# Nanobody mutations against a Bacteroidota arsenate reductase

The target is an arsenate reductase from an unclassified Bacteroidota bacterium, possibly just one domain of the protein.

Target sequence: MIKMYIKPTCSTCRTAMQMAKECETEIEMIEYLIDTPSEKELLELTQQLGVKPFDLVRTKESLYKEKYEGKKISDKQWLKILHKNPILIERPIITDGTHAIIGRPPTLIADFLNKKQKTKKKSK

The binder is a 116-residue nanobody, numbered sequentially along its chain.

Starting sequence: EVQLVESGGGQVETGGSLRLSCQASGSISSIYAIAWFRQRPGKEREFVATISWYGGITTYGSSVKGRFTISRDNAKSTVYLQMNSLKPEDTAVYYCYAQLRSDDSWGQGTQVTVSS

Predicted structure:
Amino acid sequence: MIKMYIKPTCSTCRTAMQMAKECETEIEMIEYLIDTPSEKELLELTQQLGVKPFDLVRTKESLYKEKYEGKKISDKQWLKILHKNPILIERPIITDGTHAIIGRPPTLIADFLNKKQKTKKKSK
Amino acid sequence: EVQLVESGGGQVETGGSLRLSCQASGSISSIYAIAWFRQRPGKEREFVATISWYGGITTYGSSVKGRFTISRDNAKSTVYLQMNSLKPEDTAVYYCYAQLRSDDSWGQGTQVTVSS
């Protein structure tokens, strides 16, 4: 089961969502601002992405700049902050439960959704 | 902002090897992952390999898996693509790509030509 964490108003997310509609694999769409991942789920996502919790933080958000920029914050504390302030979470995130990607650029999304060597499915 | 400079491209015979380098400079701390993409003549840009900046998790496109190896040297802020058992189909412009927090960065590309 592939999951895609999205904010529908984000152009990058809309691109990822369109590509998911073209995929035959069932993909669960999660609006993380509404259905916010738990701290445990966020930790799992960081492990699947191969990043630290801070790497999931959108540092251009005014909330980050006003409250957190320049402070020493632990990985565990970042997970709590991200859970409480989901606007800070990087998007889109696409996961198969073992590996994840941040969905940029579109060619990375295409590769992730089609992990097998692309065999010709239809005419070009 | 992050700048990427590719090097190591060139011409090589079928079955040969090349090692591409991508040196990153600038706001290195903002990098999530470094990837290689390639654009073959008349084709769309396609994914080759990626390595996460933290954790070193690697993923490969199916056409290069087993032949290409992505690695990094964080002390030099450099990511490498070791390309072995090269085929004419690998002829392309290879681009380094940095996935950043709300942005991305592309290198200018380096030509790899594999002759018969």
């Amino acid at each position: 089961m592939i999951k895609m964490y999205i904010k529908p108003t984000c152009s990058t997310c809309r691109t990822a969502m369109q590509m998911a509609k073209e995929c035959e694999t069932e993909i669960e769409m999660i609006e993380y601002l509404i259905d916010t991942p738990s701290e445990k789920e966020l930790l799992e996502l960081t492990q699947q992405l191969g990043v630290k919790p801070f790497d999931l933080v959108r540092t251009k958000e005014s909330l980050y700049k006003e409250k957190y920029e320049g402070k020493k914050i632990s990985d565990k504390q970042w997970l709590k902050i991200l859970h409480k302030n989901p606007i800070l979470i990087e998007r889109p995130i696409i996961t198969d439960g073992t590996h994840a990607i941040i969905g940029r650029p579109p060619t990375l999304i295409a590769d992730f959704l089609n992990k097998k060597q692309k065999t010709k499915k239809k005419s070009k | 902002e992050v700048q990427l400079v590719e090097s190591g491209g060139g011409q090589v015979e079928t079955g040969g090897s090349l090692r591409l380098s991508c040196q990153a400079s600038g706001s290195i701390s903002s990098i999530y992952a470094i990837a290689w993409f390639r654009q073959r003549p008349g084709k769309e840009r396609e994914f080759v390999a990626t390595i996460s900046w933290y954790g070193g998790i690697t993923t490969y496109g199916s056409s290069v898996k087993g032949r290409f190896t992505i690695s990094r040297d964080n002390a030099k802020s450099t990511v490498y693509l070791q390309m072995n058992s090269l085929k004419p189909e690998d002829t392309a412009v290879y681009y380094c790509y940095a996935q950043l927090r709300s942005d991305d960065s592309w290198g200018q590309g380096t030509q790899v030509t594999v002759s018969s």

The site spans two stretches of the target, roughly Gln47 to Lys60 and His99 to Lys118, which mix helices, loops and a little strand. All structures and effects on binding described here come from computation, with no experiment behind them.

## 1. Ala33 to Met and Leu100 to Ala

Binder Ala33, in CDR1, has no steady contact, while Leu100, in CDR3, hydrogen-bonds through its backbone to target Arg104. The variant is predicted to bind far better and becomes the running best.

Met33 grazes target Leu108, and Ala100 keeps the backbone bond. Binder Gln99 and Asp104 now pack against target Arg104, with Asp104 adding a salt bridge, although binder Arg101 and Asp103 each lose a hydrogen bond. CDR3 may settle better around the target's arginine, but neither mutation can be credited alone.

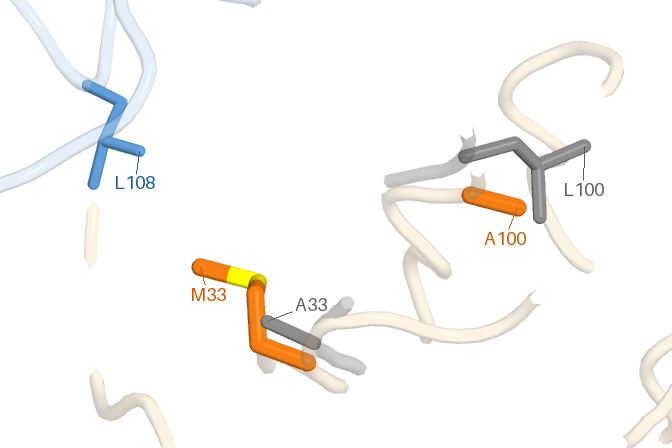
Ala33 to Met and Leu100 to Ala with target Leu108; old side chains are gray, new ones orange and target residues blue. Throughout, dashed lines are the polar contacts of just the one model drawn; some don't hold up in repeat predictions, and the text doesn't count them.

## 2. Tyr32 to Leu and Arg101 to Thr

In CDR1, Tyr32 packs against target Asp55 and Ile102 and hydrogen-bonds to the Asp55 backbone. In CDR3, Arg101 lies against target Phe54 and Thr59 and forms a salt bridge with Asp55. Replacing both gives a predicted loss.

Leu32 retains only the Asp55 packing, and Thr101 scarcely reaches that residue. The weaker hold on this aspartate is a plausible cause, though the two effects are not separated.

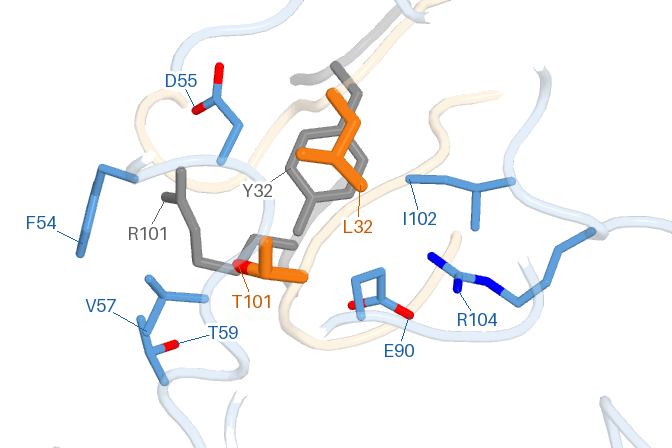
Tyr32 to Leu and Arg101 to Thr, with target Phe54, Asp55, Thr59 and Ile102.

## 3. Gln99 to Glu

Gln99, in CDR3, packs against target Ile102 and Arg104 and hydrogen-bonds to both backbones. With Glu, the nanobody is predicted to bind far worse, and no reliable pose emerges.

Glutamate has nearly the same shape but cannot donate hydrogen bonds as an amide does. A negative charge facing backbone carbonyls probably suits this spot poorly, despite the nearby arginine.

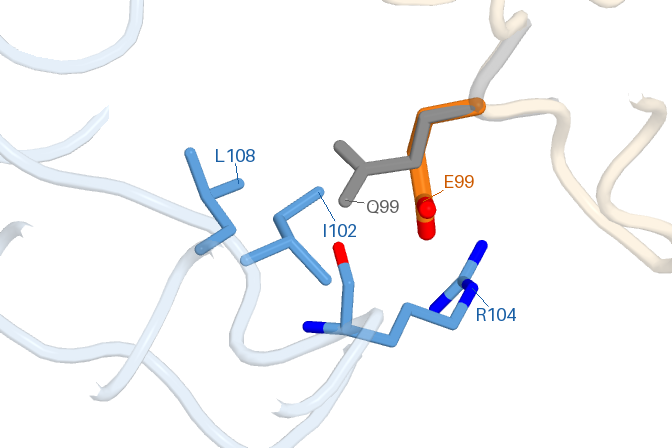
Gln99 to Glu, overlaid on the earlier pose, with target Ile102, Arg104 and Leu108.

## 4. Ala100 to Thr

Binder Ala100 meets target Arg104 through a backbone hydrogen bond. Predicted binding is about the same with Thr, so Ala stays.

The bond persists, while binder Tyr54 loses its contact with target Val51. Since position 100 binds through its main chain, a modest side-chain change probably matters little.

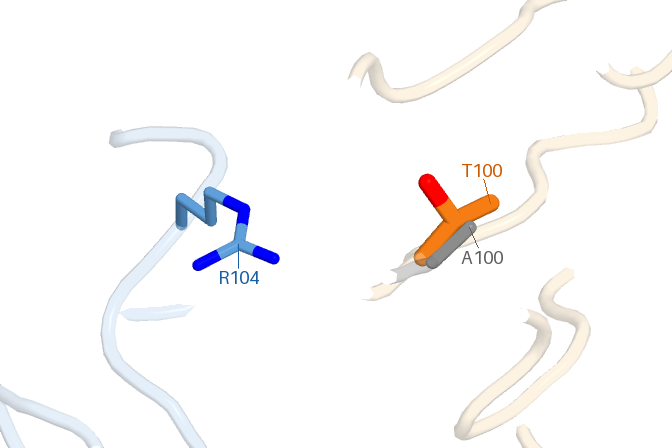
Ala100 to Thr beside target Arg104.

## 5. Gly55 to Ala

Binder Gly55, in CDR2, makes only glancing contact with target Gly50. The mutation brings a predicted gain and is carried forward.

Ala55 packs against Gly50, and their backbones share a hydrogen bond. Binder Tyr32 also engages target Glu90 and Met33 packs against target Leu108, while Arg101 leaves target Thr59. The methyl group may fill a small gap and steady the CDR2 turn.

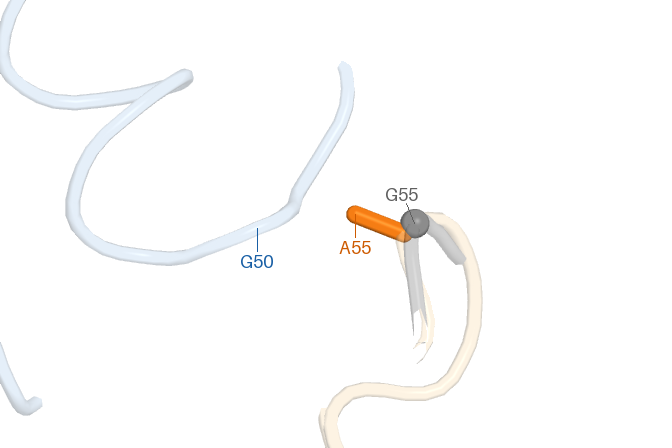
Gly55 to Ala beside target Gly50.

## 6. Arg101 to Met

Binder Arg101 rests on target Phe54 and pairs its charge with target Asp55. The Met variant shows a large predicted loss and cannot be placed with confidence.

Methionine is long and flexible but uncharged, which suggests that hydrophobic packing cannot stand in for the salt bridge.

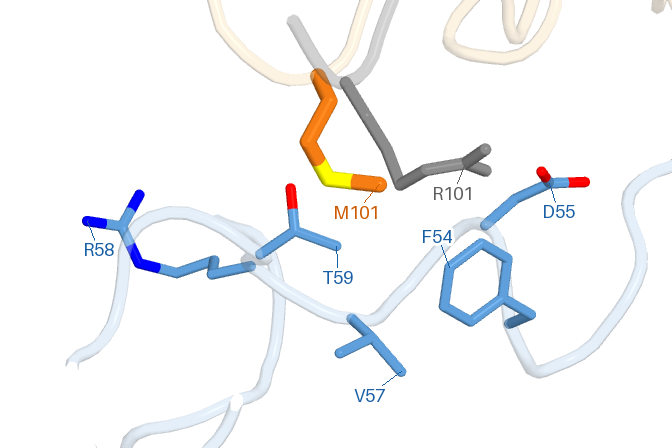
Arg101 to Met, with target Phe54, Asp55 and Thr59.

## 7. Thr59 to Gln

The binder's Thr59, in CDR2, just brushes target Lys115. Gln leaves predicted binding essentially unchanged and is not adopted.

The longer side chain packs against target His99. This position seems to lie at the rim, where exchanging one light contact for another achieves little.

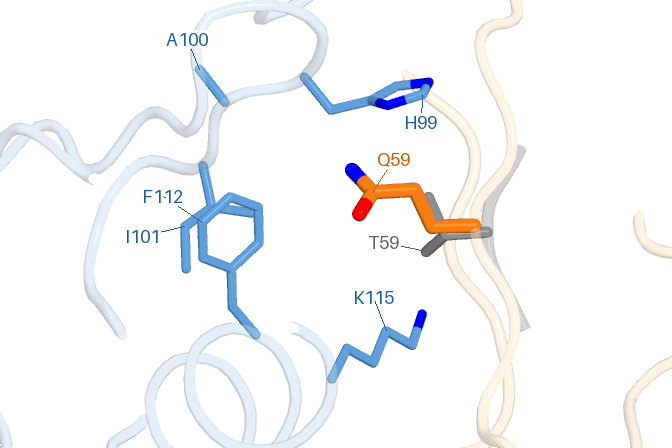
Thr59 to Gln, with target His99, Phe112 and Lys115.

## 8. Tyr54 to His

Tyr54, in CDR2, lies across target Val51 and Lys52. The His variant is predicted to bind worse.

His54 keeps only the Lys52 contact. Binder Ser52 gains a hydrogen bond to the target's Gly50 backbone, but Met33 stops packing against target Leu108. The smaller, more polar ring probably covers this surface less well.

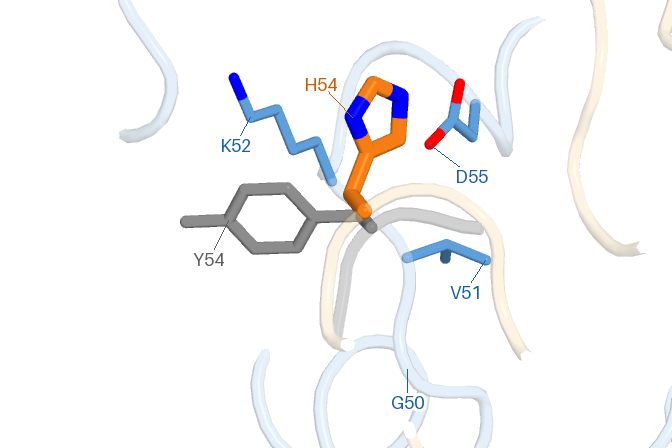
Tyr54 to His, with target Gly50, Val51 and Lys52.

## 9. Arg101 to Tyr

An aromatic ring replaces the binder arginine that contacts target Phe54 and forms the salt bridge to Asp55. The result is a large predicted loss, with no dependable pose.

Tyrosine could in principle stack against phenylalanine, but it lacks the positive charge, and its rigid ring may fit the space poorly.

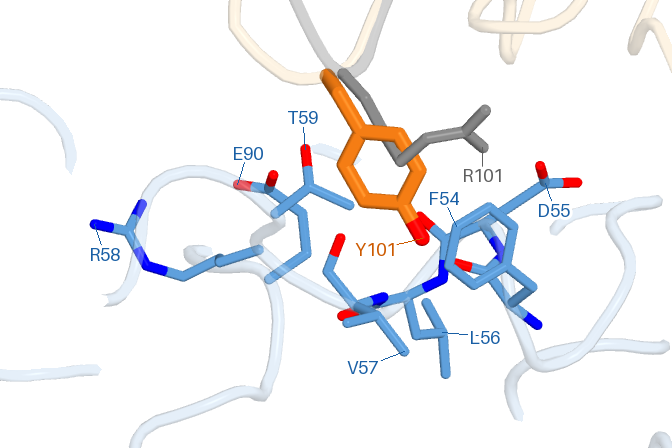
Arg101 to Tyr, overlaid on the earlier pose, with target Phe54, Asp55 and Thr59.

## 10. Thr50 to Val and Arg101 to Glu

Thr50, in CDR2, lightly touches target Leu108, while Arg101 holds target Phe54 and Asp55. The double mutant is predicted to bind far worse, and its placement is uncertain.

Glu101 would put a negative charge near Asp55, turning attraction into repulsion. That likely explanation fits the other Arg101 variants, and the effect of Val50 remains unknown.

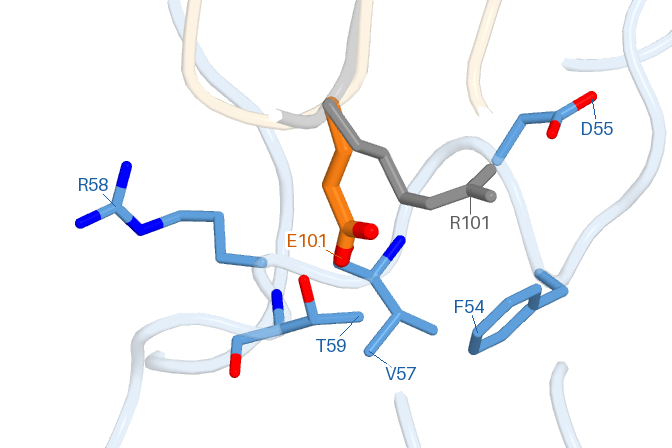
Arg101 to Glu, overlaid on the earlier pose, with target Phe54, Asp55 and Thr59.

## 11. Tyr54 to Val

The binder ring that covers target Val51 and Lys52 gives way to a short, branched side chain. This is a predicted loss.

Val54 hardly reaches Lys52, binder Ala55 loses its backbone bond to target Gly50, and Tyr32 no longer packs against target Glu90. Taken with the His variant, this suggests that the position needs tyrosine's reach and broad face.

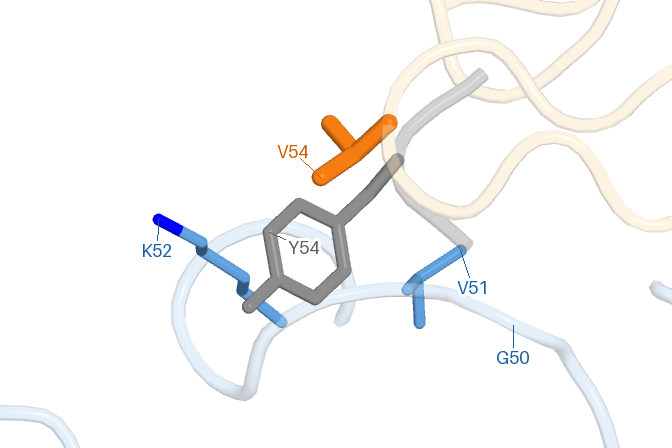
Tyr54 to Val, with target Gly50, Val51 and Lys52.

## 12. Tyr97 to Trp

Tyr97, at the start of CDR3, hydrogen-bonds to the backbone of target Arg104 and packs against Pro105. With Trp, the design is predicted to bind far worse.

Trp97 contacts both residues but makes no hydrogen bond, and binder Trp106 loses its packing on Pro105. The bulkier ring lacks the hydroxyl and may crowd the framework away from the proline.

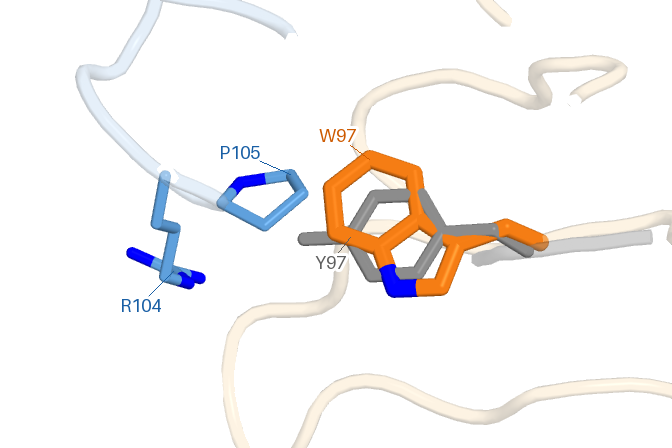
Tyr97 to Trp, with target Arg104 and Pro105.

## 13. Ala55 to Thr and Thr59 to Asp

Binder Ala55 packs against target Gly50 and bonds to its backbone, while binder Thr59 grazes target Lys115. Together the mutations produce a predicted loss.

Thr55 barely meets Gly50, and binder Ser52 and Tyr32 lose their contacts with target Gly50 and Glu90, respectively. Asp59 forms a salt bridge with Lys115 but sits close to target Asp111. Either a poor fit at 55 or repulsion at 59 could outweigh the new bridge.

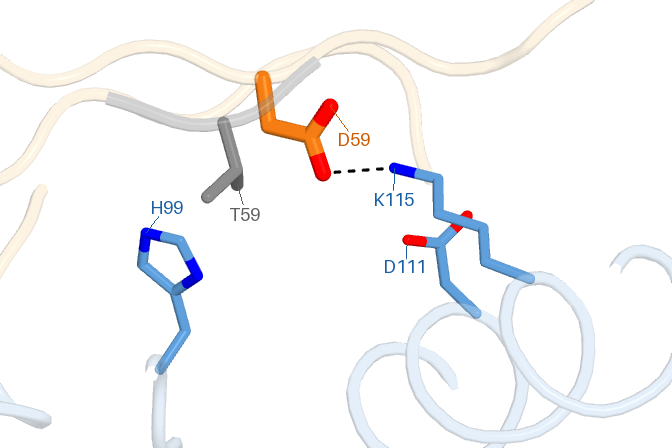
Thr59 to Asp, with target His99, Asp111 and Lys115.

## 14. Ser52 to Arg

Ser52, in CDR2, sits against target Gly50. Arg here leads to a large predicted loss.

It hydrogen-bonds to the backbone of target Leu49, but binder Tyr54 loses target Val51 and Lys52, and Ala55 loses its bond to Gly50. The long side chain probably pries CDR2 away from the target loop.

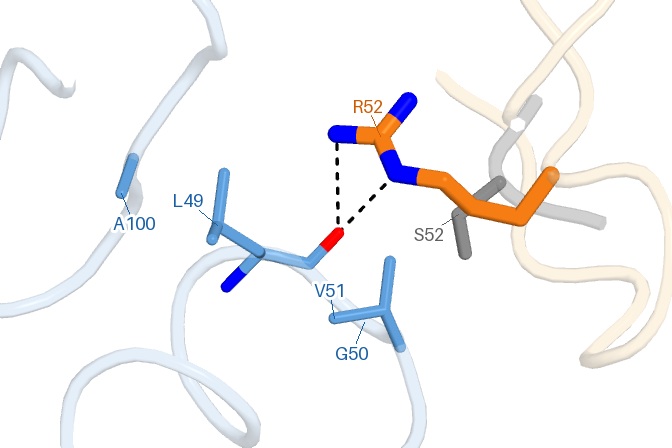
Ser52 to Arg, with target Leu49, Gly50 and Val51.

## 15. Ala55 to Gly and Tyr97 to Lys

Binder Ala55 packs against and hydrogen-bonds to target Gly50, while Tyr97 bonds to the target's Arg104 backbone and rests on Pro105. This variant is predicted to bind far worse.

Gly55 keeps the bond but not the packing, and Lys97 keeps both of tyrosine's contacts. Binder Tyr32 trades its hydrogen bonds to target Asp55 and Glu90 for one to Arg104. These contacts do not readily explain so large a drop. Undoing the earlier Ala55 mutation may contribute, as may placing lysine near a positive arginine.

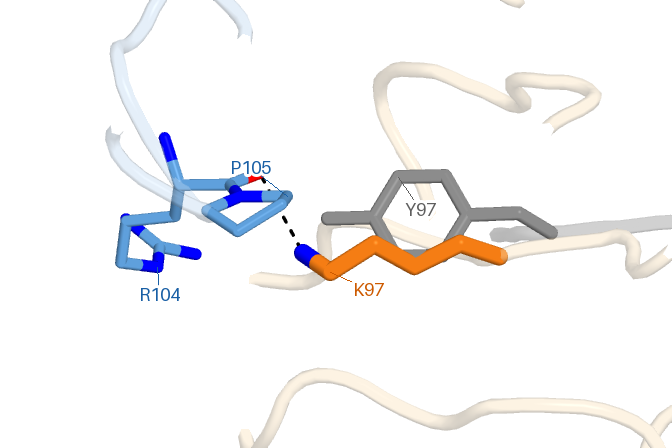
Tyr97 to Lys, with target Arg104 and Pro105.

## 16. Tyr32 to Ile

Binder Tyr32 packs against target Asp55, Glu90 and Ile102, hydrogen-bonding to Glu90 and the Asp55 backbone. The Ile variant is predicted to bind better and becomes the running best.

Ile32 keeps the Asp55 and Ile102 packing without either bond. Binder Ser52 gains a hydrogen bond to target Gly50 and Tyr97 packs against target Arg104, although Met33 slips off target Leu108. A compact hydrophobic side chain may let the neighboring loops seat better.

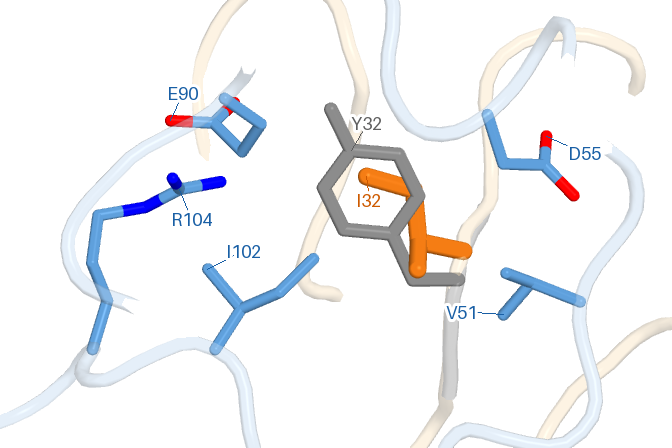
Tyr32 to Ile, with target Asp55, Glu90 and Ile102.

## 17. Arg101 to Thr

Binder Arg101 now packs against target Phe54, Asp55 and Thr59, with its salt bridge to Asp55 intact. Thr gives a predicted loss, so Arg stays.

Thr101 packs against Asp55 and bonds through its backbone to target Thr59, but the salt bridge and Phe54 contact disappear. The drop is milder than with Met or Tyr, perhaps because a small polar residue is easier to accommodate.

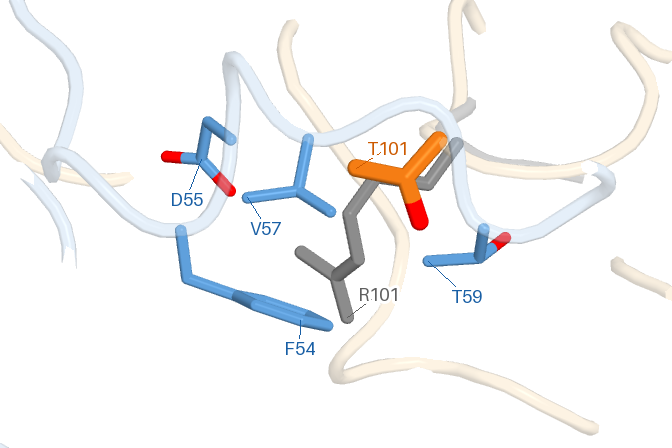
Arg101 to Thr, with target Phe54, Asp55 and Thr59.

## What the predictions favor

The best design overall is variant 16, carrying Tyr32 to Ile, Ala33 to Met, Gly55 to Ala and Leu100 to Ala. It is predicted to bind far better than the start, with a confidently modelled interface.

Final sequence: EVQLVESGGGQVETGGSLRLSCQASGSISSIIMIAWFRQRPGKEREFVATISWYAGITTYGSSVKGRFTISRDNAKSTVYLQMNSLKPEDTAVYYCYAQARSDDSWGQGTQVTVSS

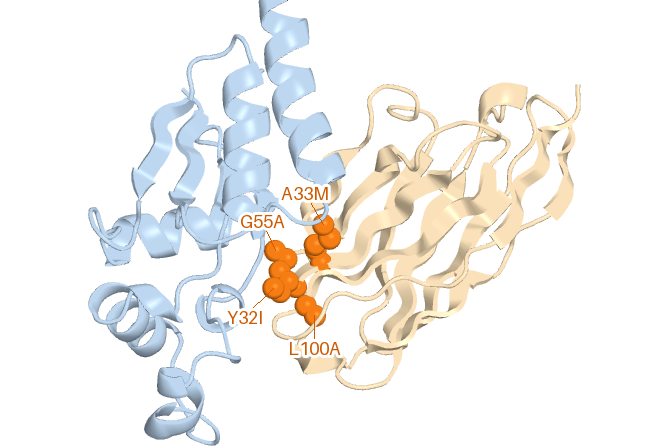
The final complex, with the target pale blue, the binder pale orange and the changed side chains as orange spheres.

In CDR3, the predictions favor Arg101 for target Asp55 and Phe54, the neutral amide of Gln99 for the backbone of target Ile102 and Arg104, and Tyr97 for target Arg104 and Pro105. Binder position 100 accepts Ala or Thr. Framework residues Phe37, Phe47 and Trp106 add packing around target Pro105 and Leu108, though none is varied here.

Around target Gly50 to Lys52, the favored binder residues are a small Ser52, a broad Tyr54 and Ala55. Ile32 suits target Asp55 and Ile102, while the contribution of Met33 is unresolved.

The predictions argue against removing the positive charge at binder position 101, introducing an acid at 99, adding bulk at 52 or 97, and shrinking the ring at 54. A new hydrogen bond or salt bridge is no assurance of a predicted gain, especially when neighboring contacts are lost.